Biochemist: The target is a PIN domain-containing protein from Cyanobacteriota: MKVVLDTNIFISGWLWDGRPDQILKLGEIGEINVCASEELLTELAITLSQKKFKLKLQSWGFEVHNLMDGIRNSVEIYSIPKRYFPELRDPNDGIILATAIASQADYIITGDRDLLTLENYENIPILTAIDFLNIYFPGI

The starting nanobody, numbered sequentially along its chain, is: QVQLQESGGGLVQAGGSLRLSCAASGNGYSISNAGWYRQAPGKEREFVAAILPFGSTEYADSVKGRFTISRDNAKNTVYLQMNSLKPEDTAVYYCASAFGSYWGQGTQVTVSS

The predicted pose of the binder on its target:
Amino acid sequence: MKVVLDTNIFISGWLWDGRPDQILKLGEIGEINVCASEELLTELAITLSQKKFKLKLQSWGFEVHNLMDGIRNSVEIYSIPKRYFPELRDPNDGIILATAIASQADYIITGDRDLLTLENYENIPILTAIDFLNIYFPGI
Amino acid sequence: QVQLQESGGGLVQAGGSLRLSCAASGNGYSISNAGWYRQAPGKEREFVAAILPFGSTEYADSVKGRFTISRDNAKNTVYLQMNSLKPEDTAVYYCASAFGSYWGQGTQVTVSS
């Protein structure tokens, strides 16, 4: 099962209590195949480098590069074409959709309301972490 | 009510080993992000080790090469393997998860010379 995770799913899963951390654990043990692109990973690294996130990581001895190295060793990285997504208010959401199409993902997992209101894109369902886990991993 | 329960502390001679356990329970909580901290009498609590998803682990310089953090997802438990123990490792050891949202009550480790 191939999934693309919105950058906020990674951040929430690393830094806060909630269902996104269970998504990251499933990816770590290979129960789901997490797919990414260089553009997605670049956005993630930039966001993690914001002071509030960086300080939280540092309080447990981590730097941003430690997390980025771990992700690069654990996810499948795909090349994405430049695409225009007129449906989207935020062009960074286009990176998520393009990554999902390029990887032939089975699901997109996000908390972003703009993406969730699409319900699917090119037959790729868009789900919250909670809904995905309840449907496919109900014992977690 | 999420609970973290530490165990495995005790008295050990210098050069010995102990394995601490931190078992999570309550509300269907599955431990993922975890850390160990310690506090000696009259000192501030200090970071010891942490584990994050995707195999990321970090250690305080004072314990690198001697301590190993690990997680057993099936048992919902985090471990701290402590080898080559020194008297300066004497402290109450605390398990924390979700970047300090949940804390255990602590387990005493005493290393005699």

All structures and outcomes here are computed predictions, with no binding measurements behind them.

If the binder's P53H substitution were adopted, would it be worth keeping?

Structural biologist: No, predicted binding declines sharply. This CDR2 proline rests against target W14 and L24. Histidine keeps both and hydrogen-bonds to E28 and the L24 backbone, but binder S30 loses its bond to target K25, and binder S32 leaves D21 and K25. That disturbance of CDR1 may outweigh the gains.

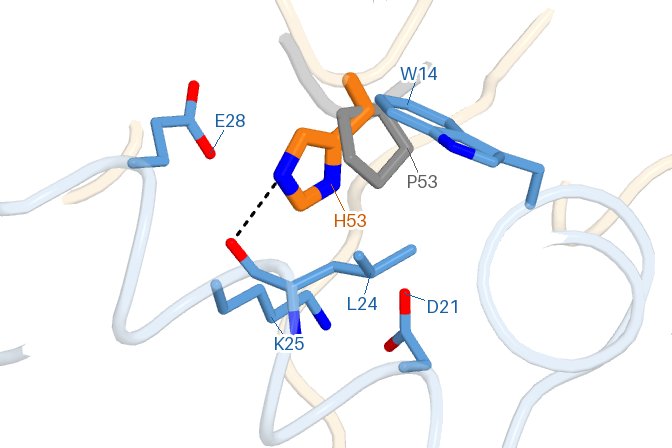
P53H is shown with the old side chain gray, the new one orange, and target W14, D21, L24, K25 and E28 blue. These views use one predicted model apiece and draw its polar contacts as dashes; the text goes by what most predictions agree on, which may be fewer bonds.

Biochemist: Assuming the S56I variant were built, would it beat our reference, the starting design?

Structural biologist: Most likely, yes; it is predicted to bind better and becomes the reference. The CDR2 serine only grazes the target, whereas isoleucine settles against W14, F62, L67 and G70. A branched hydrocarbon probably suits this nonpolar patch better than a small hydroxyl.

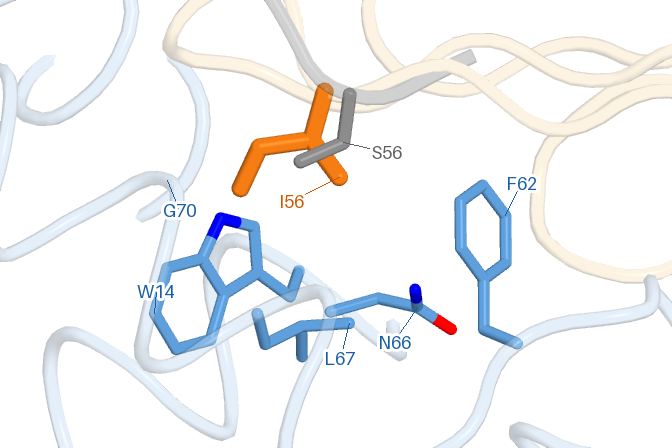
S56I is shown with target W14, F62, L67 and G70.

Biochemist: Is P53V/A96G/F99W worth pursuing?

Structural biologist: Not for binding, which is predicted to stay about level, so the reference stands. Valine keeps target L24 and trades K25 for E28. In CDR3, glycine gives up a faint contact with target W60, while tryptophan hydrogen-bonds to the W14 and L15 backbones. Gains and losses may cancel.

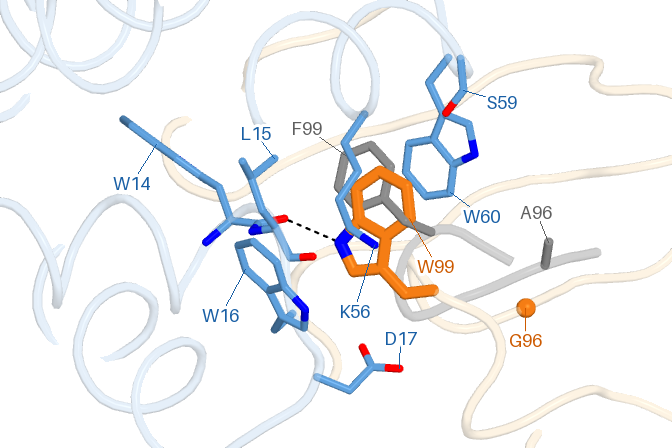
F99W and A96G appear with target W14, L15 and W60.

Biochemist: Is Y29R/I31F/G35F harmful or helpful?

Structural biologist: Harmful, the prediction suggests. Among these CDR1 substitutions, arginine forms a salt bridge with target D21 and F35 reaches target W60. However, position 31 loses its backbone hydrogen bond to target K25, and binder N33 loses its hold on W14 and W60. No single substitution can be blamed.

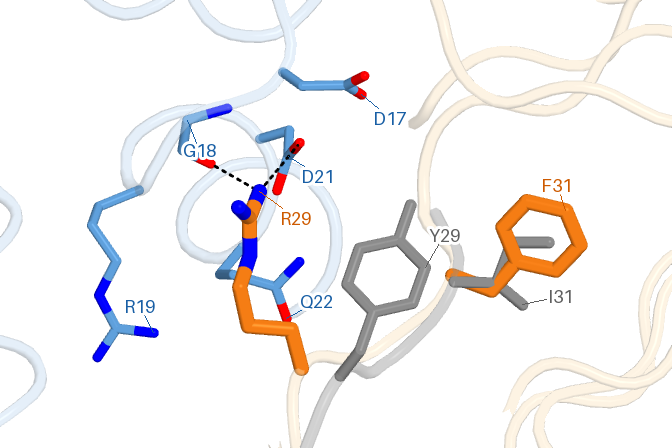
Y29R and I31F appear near target G18, D21 and Q22, with the old binder laid onto the new pose.

Biochemist: If S32N were adopted, would it be worth keeping?

Structural biologist: No, modelled binding declines. Serine lies against target D21 and K25; asparagine keeps D21 and bonds to the G13 backbone but leaves K25. Binder S30 also loses its bond to target Q22, so the longer side chain may unsettle CDR1.

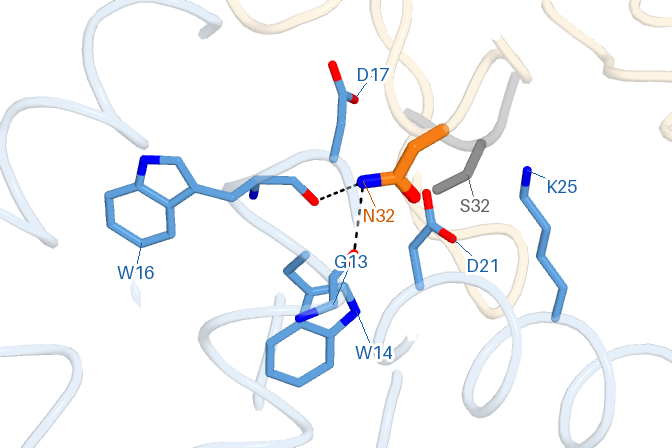
S32N is shown with target G13, D21 and K25.

Biochemist: Assuming N33W/A50Y/F54Y were built, would it beat the reference?

Structural biologist: Probably not; it is predicted to fall far short. In the reference, N33 bonds to the target's W14 backbone, A50 sits against target W60 and F62, and F54 lies among target L24, I71 and their neighbours. Enlarging all three may crowd the interface, but the variant cannot be placed reliably, so its contacts are unknown.

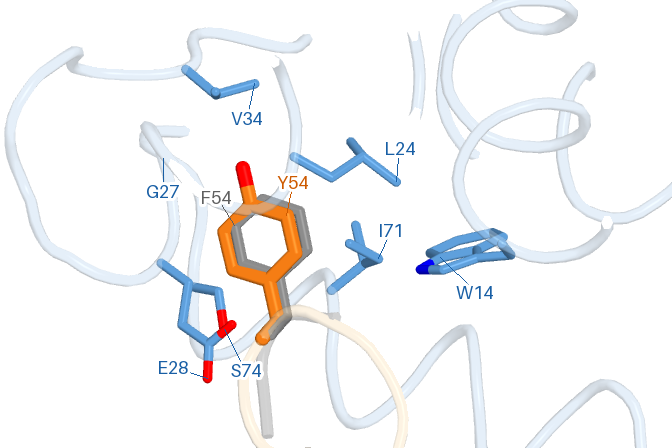
F54Y is shown with target L24, E28, I71 and S74.

Biochemist: Is F54V/A96D/S97R worth pursuing?

Structural biologist: No, it is expected to bind worse. Valine loses the ring's contacts with target L24 and G27. Aspartate hydrogen-bonds to target W60, and arginine pairs with target D17, which loses its bond to binder Y102. The polar gains may not repay the lost packing, though the effects cannot be separated.

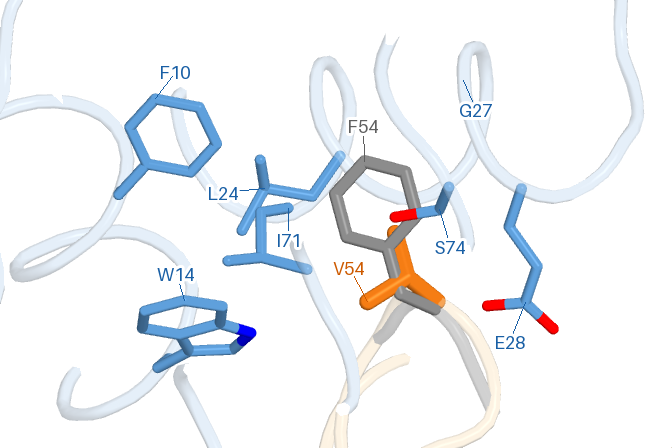
F54V appears with target L24, G27, E28, I71 and S74.

Biochemist: Is A96I/F99W harmful or helpful?

Structural biologist: Helpful, by the prediction, and both join S56I in the reference. Isoleucine presses against target W60, which alanine hardly reaches. Tryptophan keeps phenylalanine's contacts with target L15, K56, L57 and W60, and its ring NH bonds to the W14 backbone. F99W brings no net gain alongside P53V/A96G, so its partners seem to matter.

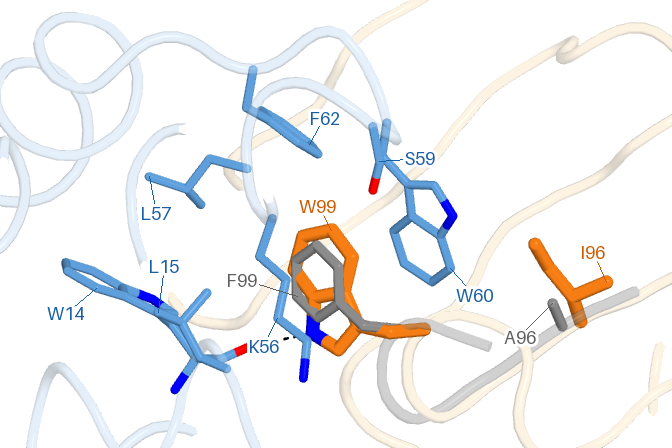
A96I and F99W appear with target W14, L15, K56, L57 and W60.

Biochemist: If I56A were adopted, would it be worth keeping?

Structural biologist: No, computed binding declines. Alanine still touches target F62 but loses W14, L67 and G70. Being nonpolar is apparently insufficient without the bulk to span the patch.

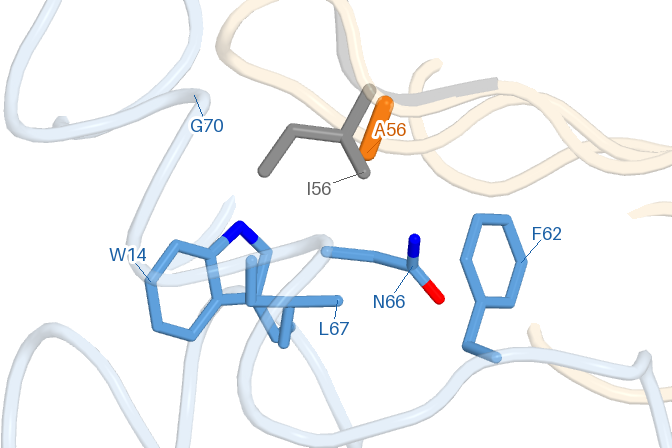
I56A is shown with target W14, F62, L67 and G70.

Biochemist: Assuming F54L were built, would it beat the reference?

Structural biologist: Probably not; its predicted binding falls short. Leucine keeps target L24, G27 and S74 and reaches F10, but no longer lies against I71 or E28. The flat aromatic ring seems to fill this site better than a branched chain.

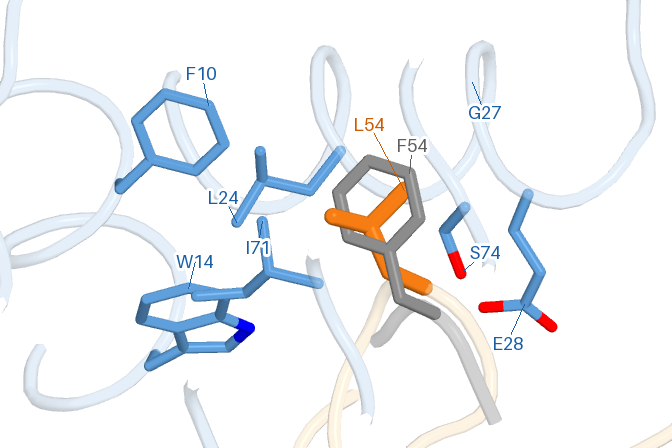
F54L appears with target F10, L24, E28, I71 and S74.

Biochemist: Is A98K/G100S worth pursuing?

Structural biologist: No, it is predicted to bind worse. Lysine makes fuller contact with target D17 than alanine does, without forming a salt bridge, and position 100 only brushes target W60 either way. The contacts do not explain the decline.

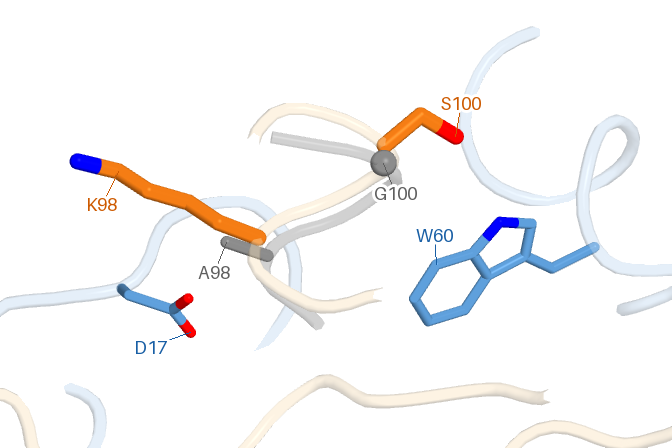
A98K and G100S are shown with target D17 and W60.

Biochemist: Is I56S harmful or helpful?

Structural biologist: Harmful, according to the model. Restoring serine leaves only target F62 in contact, giving up W14, L67 and G70. That mirrors the alanine variant and supports a need for nonpolar bulk here.

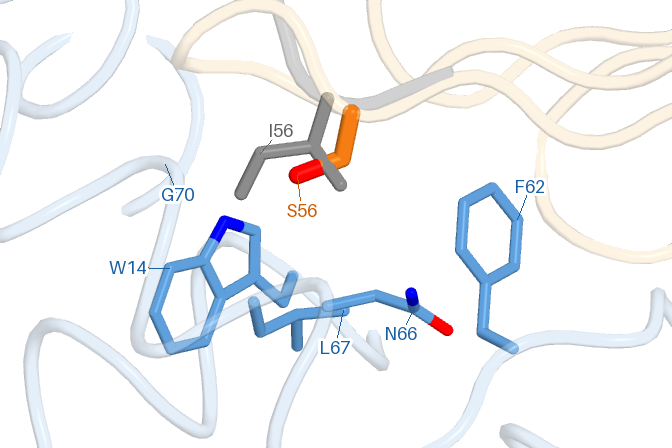
I56S appears with target W14, F62, L67 and G70.

Biochemist: If I31V were adopted, would it be worth keeping?

Structural biologist: Not especially; predicted binding barely changes, and isoleucine stays. Either residue bonds to target K25 through its backbone, which probably explains why a small trim is tolerated.

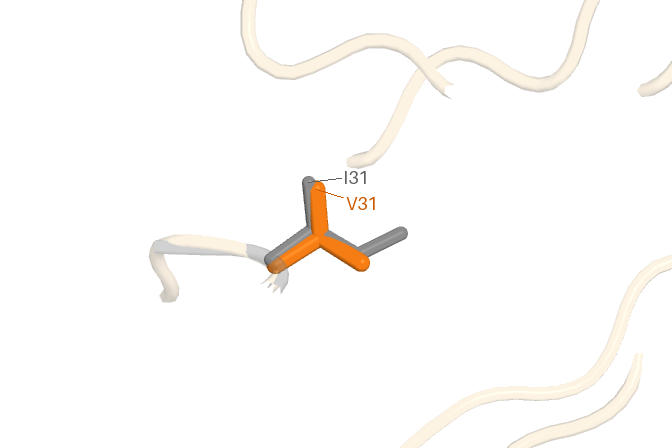
I31V is shown with no target residue close enough to draw.

Biochemist: Assuming S30F were built, would it beat the reference?

Structural biologist: Probably not; modelled binding is far worse. Serine hydrogen-bonds to target Q22 and K25. Phenylalanine leans on both but bonds only to Q22, through its backbone, and binder I31 loses its bond to K25. A bulky ring seems poorly suited to this polar spot.

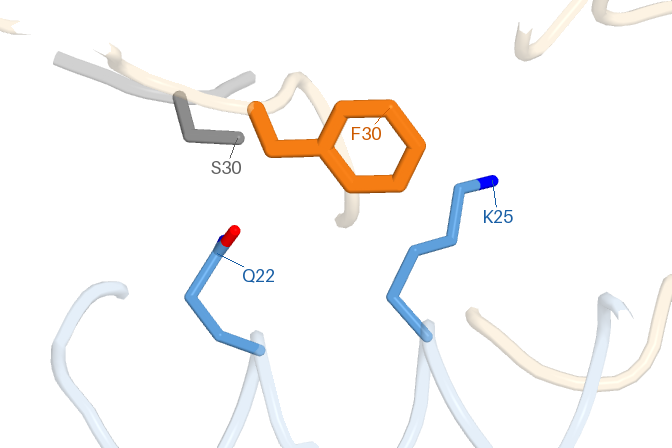
S30F appears with target Q22 and K25.

Biochemist: Is L52W worth pursuing?

Structural biologist: No, it is predicted to bind far worse. Leucine nestles among target W14, W60, F62 and L67. Tryptophan adds L15 and L57, but binder N33 and P53 lose contacts with target W14, and binder A50 leaves W60. The larger ring may wedge its neighbours away.

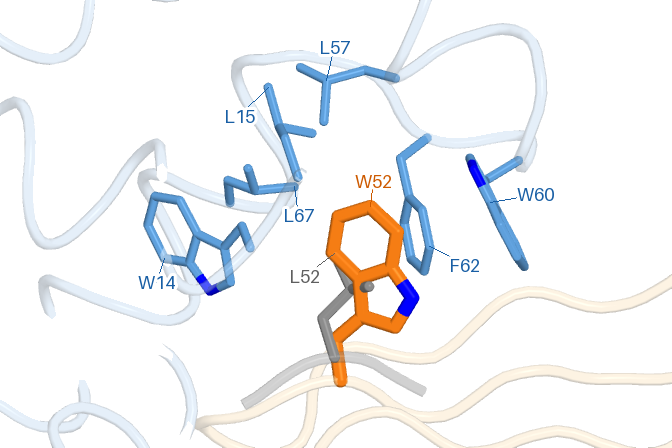
L52W is shown with target W14, L15, L57, W60, F62 and L67.

Biochemist: Is P53H/E58Q/S101K harmful or helpful?

Structural biologist: Helpful, the prediction indicates, and this becomes the reference. Histidine keeps proline's packing with target W14, L24 and K25, exchanging a backbone bond to W14 for hydrogen bonds to D21 and E28. Glutamine stays against target G61 and F62 and adds a bond to the G61 backbone. Lysine forms a salt bridge with target D17, where serine has no steady contact.

P53H alone fares far worse in the starting design, so its effect may depend on its surroundings, or the other substitutions may compensate. None earns the credit individually.

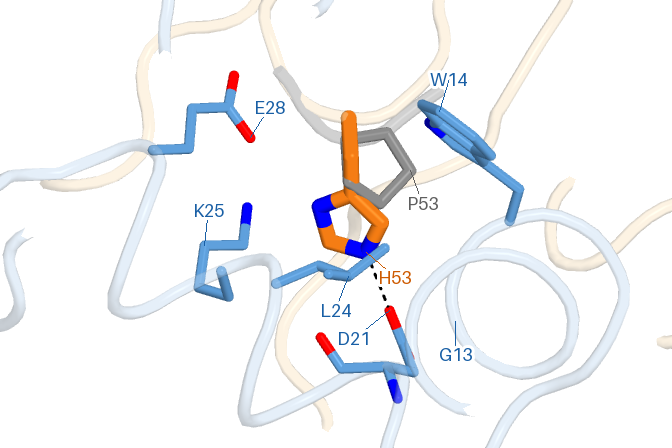
P53H appears with target W14, D21, L24, K25 and E28.

Biochemist: If L52N were adopted, would it be worth keeping?

Structural biologist: No, predicted binding falls steeply, and the model finds no dependable arrangement for the complex. Asparagine is close to leucine in size, but burying its amide among target W14, W60, F62 and L67 is probably costly.

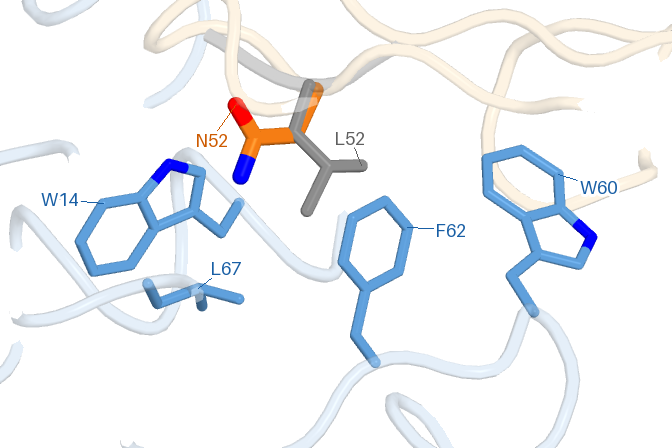
L52N is shown near target W14, W60, F62 and L67, with the variant laid onto the earlier design's pose.

Biochemist: Which design comes out best overall?

Structural biologist: The one carrying P53H/S56I/E58Q/A96I/F99W/S101K. It is predicted to bind far better than the start, with a confidently modelled interface: QVQLQESGGGLVQAGGSLRLSCAASGNGYSISNAGWYRQAPGKEREFVAAILHFGITQYADSVKGRFTISRDNAKNTVYLQMNSLKPEDTAVYYCISAWGKYWGQGTQVTVSS

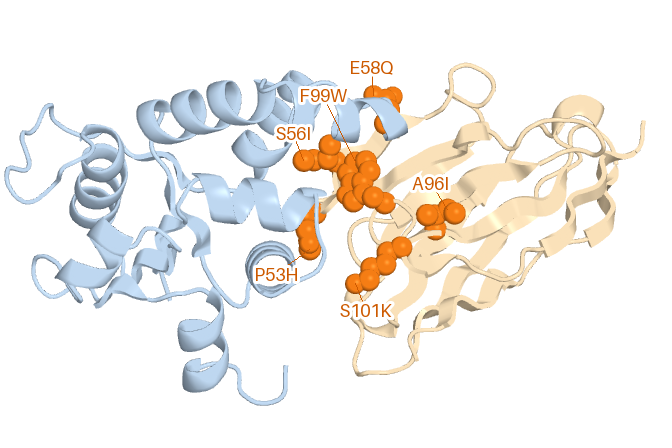
The final complex shows the target pale blue, the binder pale orange, and side chains that differ from the start as orange spheres.

Biochemist: What does this target want from a binder?

Structural biologist: The predictions favor closely fitted nonpolar side chains over target W14, W60, F62 and L67. On the binder, that means leucine at 52 and isoleucine at 56, supported by Y37, F47 and A50. They also favor phenylalanine at 54, against target L24 and I71, and the pairing of I96 and W99 around target W60.

Around that core, they favor polar partners. Binder S32 bonds to target D21, binder N33 to the target's G13 and W14 backbones, and binder R71 pairs with target E28. Position 31 holds target K25 through its backbone and accepts isoleucine or valine. Binder H53, Q58 and K101 are favored as a set, reaching target D21, E28, G61 and D17.

They argue against a bulky ring at binder position 30, asparagine at 32, an oversized or polar residue at 52, leucine at 54, and small residues at 56. Several variants gain contacts yet fare worse, so a new contact should be weighed against those it displaces.